# Side-chain substitutions in a minibinder against an XF1762 family protein

The target was an XF1762 family protein from Micrococcales.

Target sequence: MSTTTGERVRLERAPIGLRDANAWVDRIHRHHGPTRGHKFSTSVIDDQGAVRGVGIAGRPVSRHLQAQGYIEVTRVATDGTPNACSMLYGGLRAAAITLGYKPWQVVTYTLASETGASLRAAGWVLDSTSAGGSWDRADRPRADEHPLEPKLRWIAGPRPTL

Starting binder sequence: DRDEEYLKFLEKSKEKGKKKVKKELKKKGLTNVTDKEIDKMVKKVAKKVFKKYKDSVDSPEDLKFIFLYALHLEVEKLFKKQ

Structure prediction before any mutation:
């Protein structure tokens, strides 16, 4: 039982199907939510094969991004094992690339108050064309909207400079 | 050289890939897929993954994950066809 002494757990990324990913999330968060819009999932496992976290990607909330072929990471859930989140973000990028997405077509969001440390560790970057960009502004978060949660958009890799 | 390192790592990963394919097939009730068919799938996917992604990853571990994920996708295709 030496691997359970609160120390570093060796993790590796592993495929997981959406059914199993959702079941794992439900057990951890008591989440009975829908699986609608989800397209793929990945996991991290420890050296005994136990799942320590899952990531799920699916249809973007933004209709504009969906029309442009983007995919959104909508769930990253872990049991608190160190490094699991950053490894999941790396695995989600790799799975998306395998499915034919470009890294900059893979998005996720953080609250502006969050550091994004796991995303930075996984090589994700803030999107310089984020929510206020070229699709511009009829929806500015001003007095007549519900600006509950200012958010930053991240992409799984930088856009080509040309 | 790096290509040789990546090929060796993928070769070492084939047995793990075969085990994972067998487990997933059994879970999905696709028990009529033969070991020979699984071996062909594993070889084909490893070759494809190396050719397509060797220059798109920074480590052999990333390439291994893409290989395992591509095998997972092949099993899902079989399930949807049957």
């Amino acid at each position: 039982m030496s691997t359970t002494t609160g120390e570093r757990v060796r993790l590796e990324r592993a495929p997981i199907g959406l059914r199993d990913a959702n079941a794992w999330v439900d057990r951890i968060h008591r989440h009975h939510g829908p699986t609608r819009g989800h397209k793929f999932s990945t996991s991290v496992i420890d050296d005994q094969g136990a799942v320590r976290g899952v990531g799920i990607a699916g249809r973007p909330v933004s209709r504009h991004l969906q029309a442009q072929g983007y995919i959104e990471v909508t769930r990253v859930a872990t049991d608190g094992t160190p490094n699991a989140c950053s490894m999941l973000y790396g695995g989600l990028r790799a799975a998306a690339i395998t499915l034919g997405y470009k890294p900059w077509q893979v998005v996720t969001y953080t609250l502006a108050s969050e550091t994004g440390a796991s995303l930075r560790a996984a090589g994700w970057v803030l999107d310089s064309t984020s929510a206020g960009g070229s699709w511009d502004r009829a929806d500015r978060p001003r007095a007549d909207e519900h600006p509950l949660e200012p958010k930053l958009r991240w992409i799984a890799g930088p856009r080509p400079t040309l | 050289d790096r290509d040789e390192e990546y090929l060796k790592f993928l070769e070492k990963s084939k047995e793990k890939g075969k085990k994972k394919v067998k487990k997933e097939l059994k879970k999905k009730g696709l028990t009529n897929v033969t070991d020979k068919e699984i071996d062909k799938m594993v070889k084909k996917v490893a070759k494809k993954v190396f050719k397509k992604y060797k220059d798109s990853v920074d480590s052999p571990e990333d390439l291994k994950f893409i290989f395992l994920y591509a095998l997972h996708l092949e099993v899902e295709k079989l399930f949807k066809k049957q």

Nothing was measured in a laboratory: all structures and effects were computational predictions.

## Mutant 1

Of the binder residues replaced in E15D+P60A+Y69F+K80E, only Y69 steadily touched the target, at P15, A95, T98 and L99. Predicted affinity decreased, and the starting sequence remained the working design. F69 reached target F40 but left L99, while the binder shifted and its L68 lost target P15. That shift may have been costly, although no single substitution could be blamed.

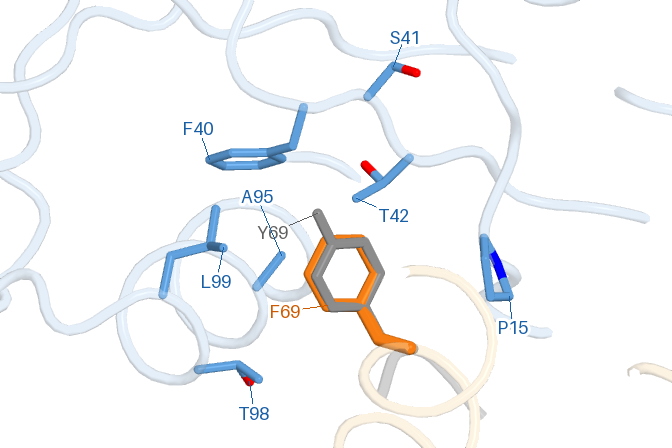
Y69F near target P15, F40, A95, T98 and L99, with the old side chain gray, the new one orange and target residues blue. These views use one predicted model apiece and draw its polar contacts as dashes; a bond that most other predictions lack is treated as absent in the text.

## Mutant 2

L68Y+Y69F+H72S altered three binder residues that all rested against target P15, with Y69 also meeting A95, T98 and L99. The mutant was predicted to bind more weakly and was dropped. It could not be placed reliably on the target. Enlarging one neighbor of the proline while shrinking another may have spoiled the fit.

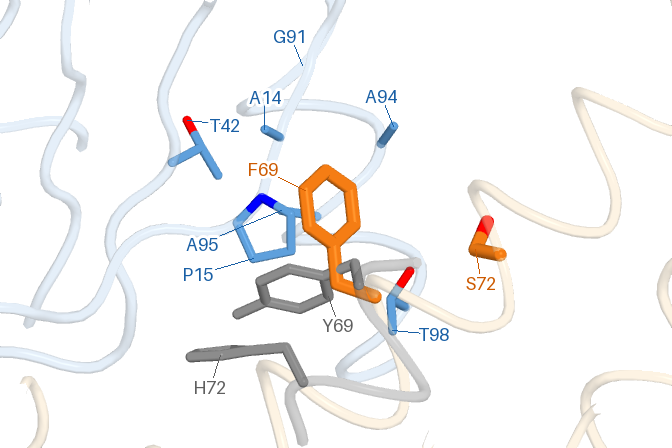
Y69F and H72S with target P15, T42, A95 and T98.

## Mutant 3

Y53F+D62H+K64L+L73I changed three contacting binder residues: Y53 lay against target I97 and T98, D62 formed a salt bridge with target R13, and L73 met target L99. Binder K64 had no steady partner. A large predicted loss ruled the mutant out. No dependable complex emerged, but removing the negative charge facing R13 was a plausible contributor.

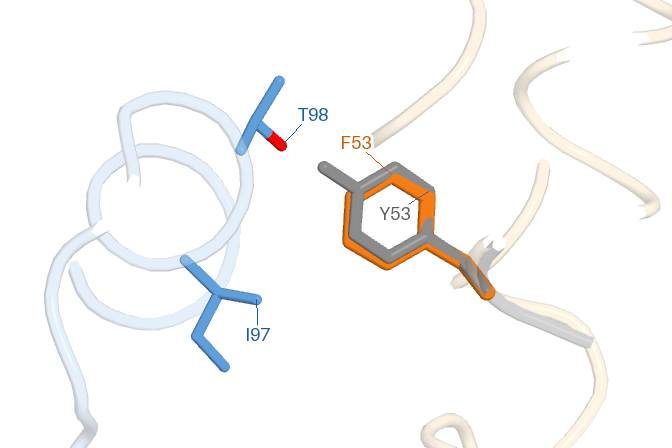
Y53F, overlaid on the earlier pose, beside target I97 and T98.

## Mutant 4

F65G+L73A replaced binder F65, which nestled among target R13, A14, P15, T42, G91 and A94, and binder L73, which touched target L99. Predicted affinity fell sharply, and the working design stood. The binding arrangement became uncertain. Both substitutions removed nonpolar surface, and glycine probably left the ring's site empty while also loosening the binder's third helix.

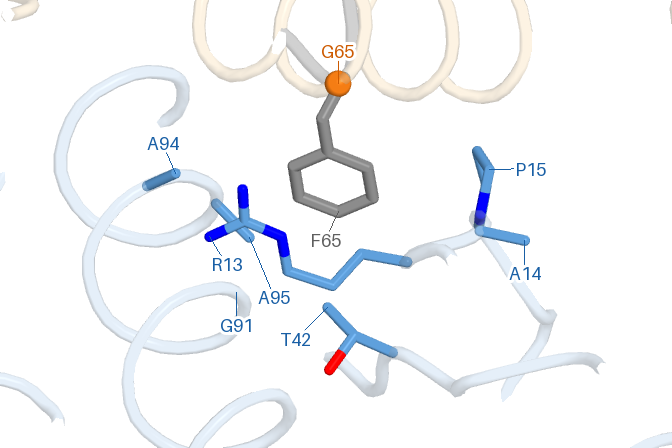
F65G, overlaid on the earlier pose, among target R13, P15, T42, G91 and A94.

## Mutant 5

In I38V+Y53F+Y69F+K80E, the contacting binder residues were Y53, on target I97 and T98, and Y69, on target P15, A95, T98 and L99. The mutant was predicted to bind more tightly and became the working design.

Both phenylalanines kept the tyrosines' partners, and F69 added target F40, while binder V38 and E80 made no steady contact. Rings without hydroxyls may have suited this largely nonpolar surface. However, Y69F and K80E had also appeared in mutant 1, so the accompanying substitutions evidently mattered.

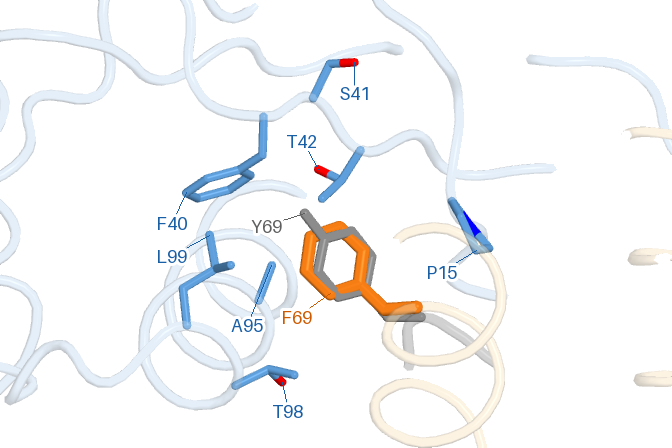
Y69F with target P15, F40, A95, T98 and L99.

## Mutant 6

E5K+K27E+F53Y+F67L affected binder K27, paired with target D20, and binder F53, on target I97 and T98. The other two positions lacked steady contacts. The set was expected to hurt binding greatly and was discarded. E27 lost the salt bridge, and Y53 retained only I97. Reversing the charge near an aspartate and restoring the hydroxyl could both have contributed.

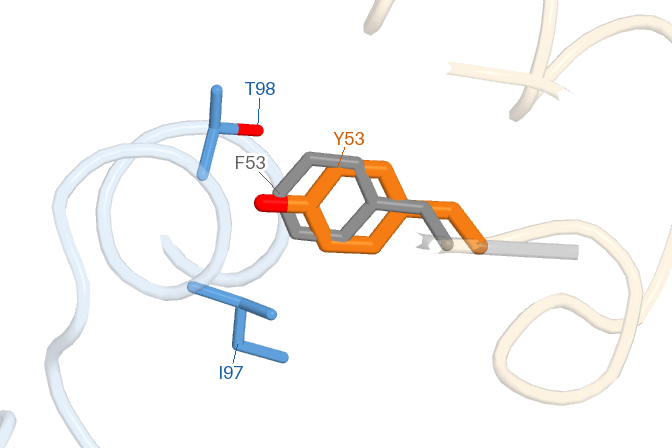
F53Y beside target I97 and T98.

## Mutant 7

K20V replaced a lysine in the binder's first helix that had no lasting target contact. Predicted affinity increased, and the substitution was kept. Valine made no steady contact in this model either, so the contacts did not explain the gain.

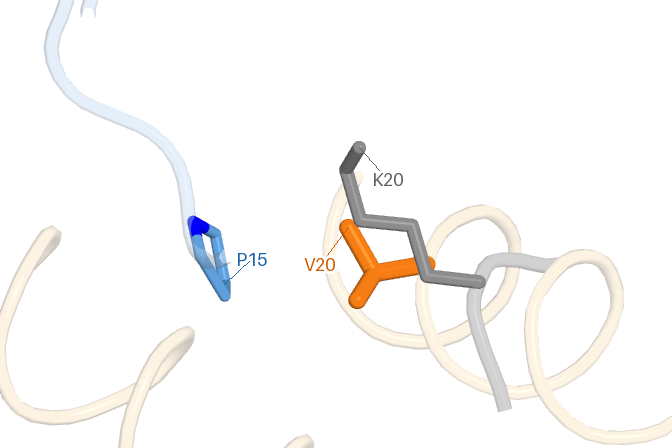
K20V near target P15.

## Mutant 8

D62E+K64R+I66Y+F69W altered the binder's third helix. There, D62 paired with target R13, I66 touched target A94 and T98, F69 met target F40, A95, T98 and L99, and K64 had no partner. The result was a large predicted loss, and nothing was retained.

The binder settled differently, with E62 only grazing target H38. Y66 hydrogen-bonded to target S41 and the I16 backbone, while W69 hydrogen-bonded to target T42 and lay against P15, G91, A94 and A95. The bulkier side chains perhaps could not fit the original arrangement.

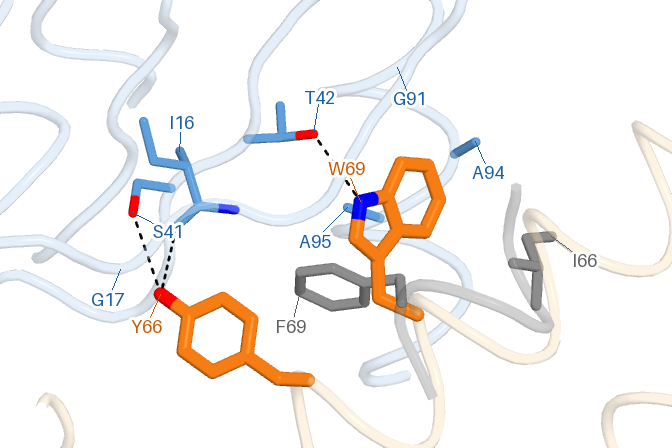
F69W and I66Y with target I16, S41, T42, G91, A94 and A95.

## Mutant 9

K16V+K27T+F69L replaced the binder lysines paired with target E12 and D20, respectively, and the ring lying against target F40, A95, T98 and L99. This mutant was predicted to bind much more weakly and was set aside. Its placement was unresolved, but giving up two salt bridges and an aromatic surface together offered a likely explanation.

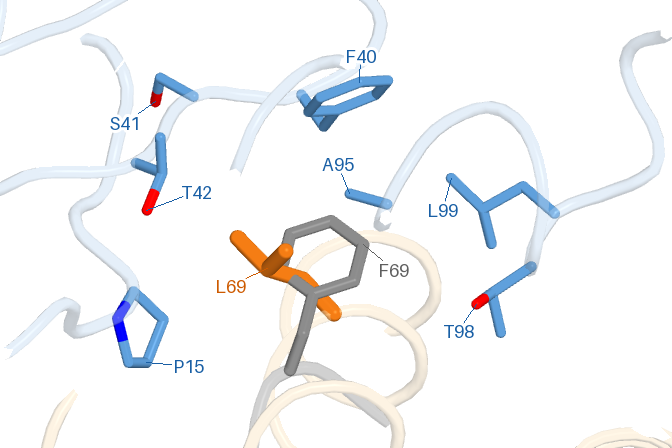
F69L with target P15, F40, A95, T98 and L99.

## Mutant 10

F67L+E76D changed binder F67, which had no steady target contact, and binder E76, which brushed target G17. A predicted gain brought both into the working design. Neither new residue held a target contact, but binder F65 picked up packing against target P15 and A95. The benefit may therefore have been indirect, through better seating of that ring.

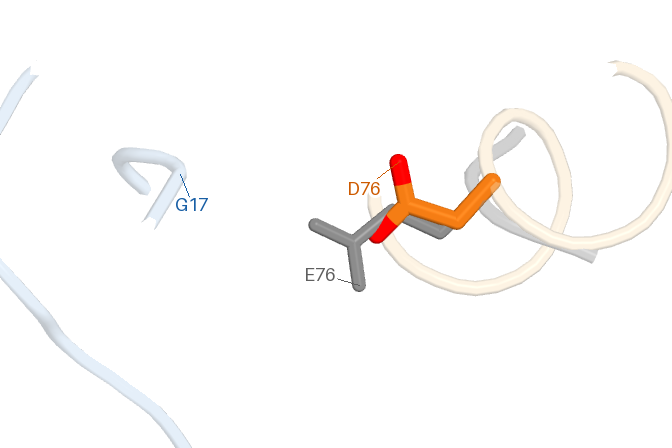
E76D near target G17.

## Mutant 11

H72T exchanged a binder histidine that lay against target P15. Predicted affinity decreased, so histidine stayed. Threonine still touched P15, and binder L73 even gained packing against target L99. The contacts gave no clear explanation, although a flat ring may cover proline better than a short, branched side chain.

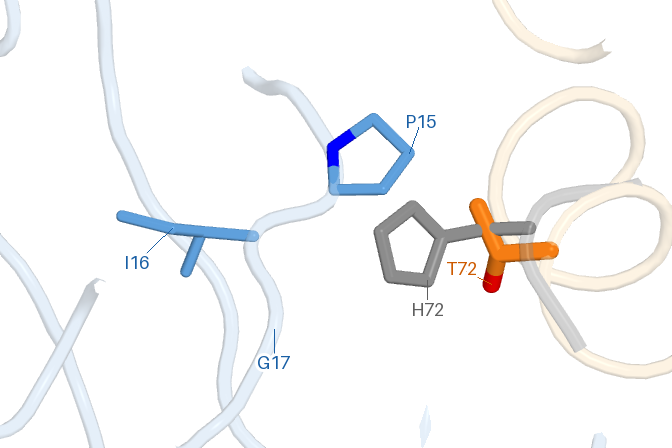
H72T beside target P15, I16 and G17.

## Mutant 12

F53S+F65L+H72I+L73Y spanned the binder's nonpolar face: F53 touched target I97 and T98, F65 filled the site around target P15 and G91, H72 met target P15, and L73 grazed target L99. The combination was expected to hurt binding severely and was rejected. No reliable arrangement was found. Losing three rings probably removed too much packing, although their separate roles were not resolved.

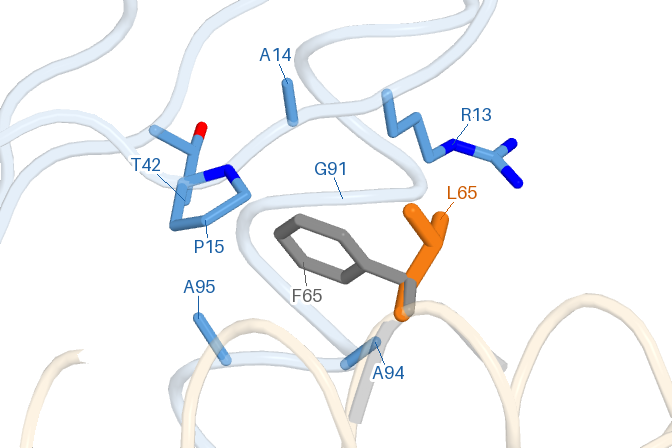
F65L, overlaid on the earlier pose, among target R13, P15, T42, G91 and A94.

## Mutant 13

Among the binder residues changed by F9T+E24R+L68W, only L68 had a steady partner, target P15. Predicted affinity increased, and all three substitutions were carried forward.

W68 covered target E12 as well as P15, R24 lightly touched target G17, and T9 had no steady contact. Elsewhere, binder H72 gained target I16, while binder F65 lost target A95. The broad indole plausibly improved packing, but it was not tested alone.

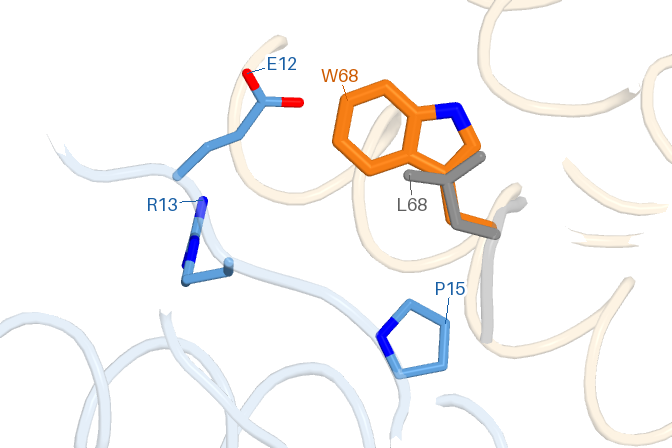
L68W with target E12, R13 and P15.

## Mutant 14

E61D+W68S+F69L altered binder E61, which made a backbone hydrogen bond with target R13, together with binder W68, on target E12 and P15, and binder F69, on target F40, A95, T98 and L99. Predicted affinity dropped steeply, leaving the working design unchanged.

D61 formed a salt bridge with R13, but S68 kept only P15, L69 kept only A95 and T98, and binder F65 lost P15. The new charge pair apparently could not offset the reduced packing.

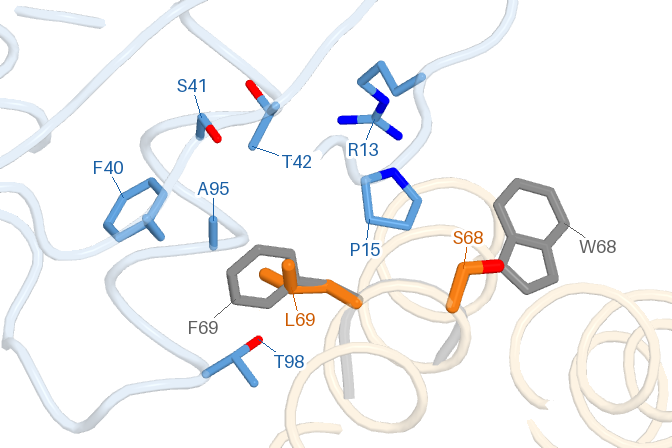
F69L and W68S with target R13, P15, F40, A95 and T98.

## Mutant 15

I66L+F69Y changed binder I66, against target A94 and T98, and binder F69, against target F40, A95, T98 and L99. Though chemically conservative, the pair gave a large predicted loss and was not adopted. The complex could not be modelled with confidence. This patch may have tolerated little change in branching or polarity.

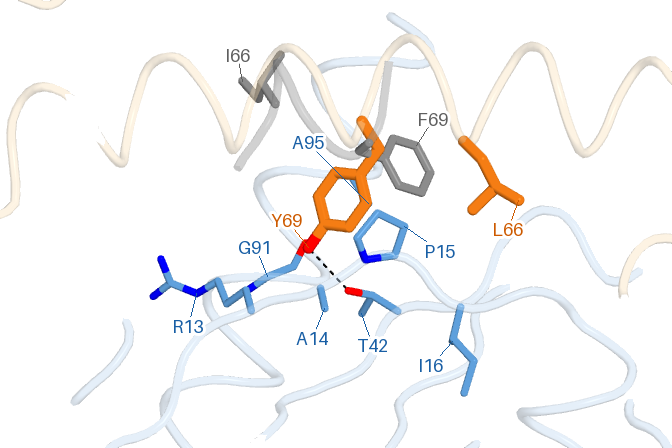
F69Y and I66L with target R13, P15, T42, G91 and A95.

## Mutant 16

L25A+F53Y+F65N+W68H replaced the binder's noncontacting L25 and three of its rings: F53 on target I97 and T98, F65 in the site around target P15 and G91, and W68 on target E12 and P15. Much weaker binding was predicted, and the mutant was dropped.

The binder took a different position, with Y53 against target P15 and hydrogen-bonded to its backbone. N65 bonded to the backbone of target K39 and touched L99, while H68 skimmed target T98. The more polar side chains probably no longer anchored the original fit.

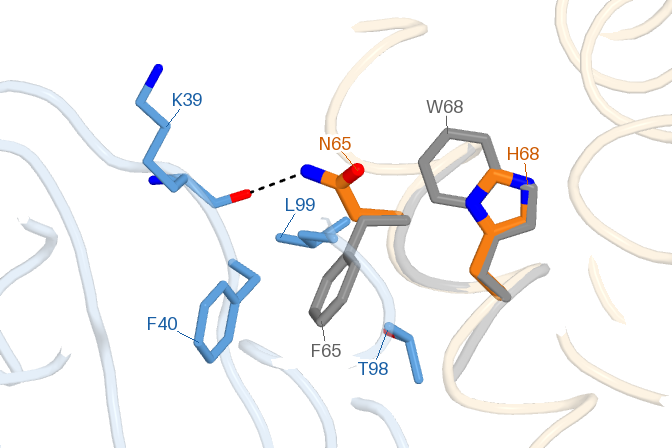
F65N and W68H near target K39, F40, T98 and L99, with the old binder overlaid on the new pose.

## Mutant 17

E61Q+W68N changed binder E61, with its backbone hydrogen bond to target R13, and binder W68, which covered target E12 and P15. The pair was expected to hurt binding and was not kept. Q61 had no steady partner, N68 scarcely reached P15, and binder F65 traded target P15 for A95. As in mutant 14, a small polar residue at position 68 seemed to leave the proline poorly covered.

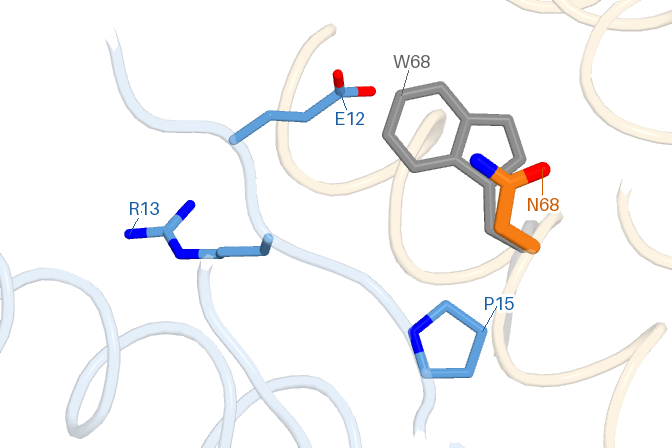
W68N beside target E12, R13 and P15.

## Mutant 18

R24E+F65H replaced binder R24, which grazed target G17, and binder F65, surrounded by target R13, A14, P15, T42, G91 and A94. Predicted affinity decreased greatly, and the working design was retained. No trustworthy placement emerged. Histidine was probably too small and polar for the site, although the charge reversal may also have mattered.

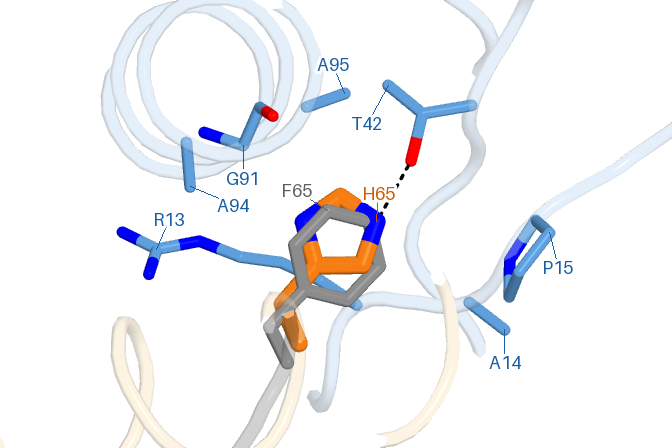
F65H among target R13, A14, P15, T42, G91 and A94.

## The final design and the target's preferences

Mutant 13 was the best design overall and was predicted to bind far more tightly than the start. It carried F9T+K20V+E24R+I38V+Y53F+F67L+L68W+Y69F+E76D+K80E, and its interface was modelled with confidence.

Final binder sequence: DRDEEYLKTLEKSKEKGKKVVKKRLKKKGLTNVTDKEVDKMVKKVAKKVFKKFKDSVDSPEDLKFILWFALHLEVDKLFEKQ

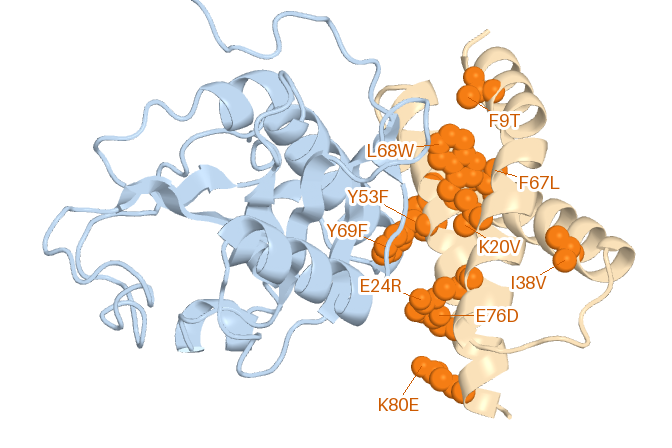
The final complex, with the target pale blue, the binder pale orange and side chains that differ from the start as orange spheres.

The predictions favored an aromatic, largely nonpolar binder face covering target P15 and the target helix from G91 to L99. Binder F65 lay at its center, and every mutant replacing it suffered a large predicted loss, though always alongside other substitutions. Around target P15, the favored binder residues were a broad W68, the H72 ring and a small nonpolar V20, which touched the proline in the final model. Along the target helix, they were phenylalanines at 53 and 69, supported by aliphatic I66 and L73.

At the edges, the favored design paired binder K16, K27 and D62 with target E12, D20 and R13, respectively, while binder E61 added a backbone hydrogen bond with R13. The predictions disfavored combinations that removed those salt bridges, put smaller or polar residues at binder positions 65 and 68, placed leucine at 69, or enlarged 66 and 69 together.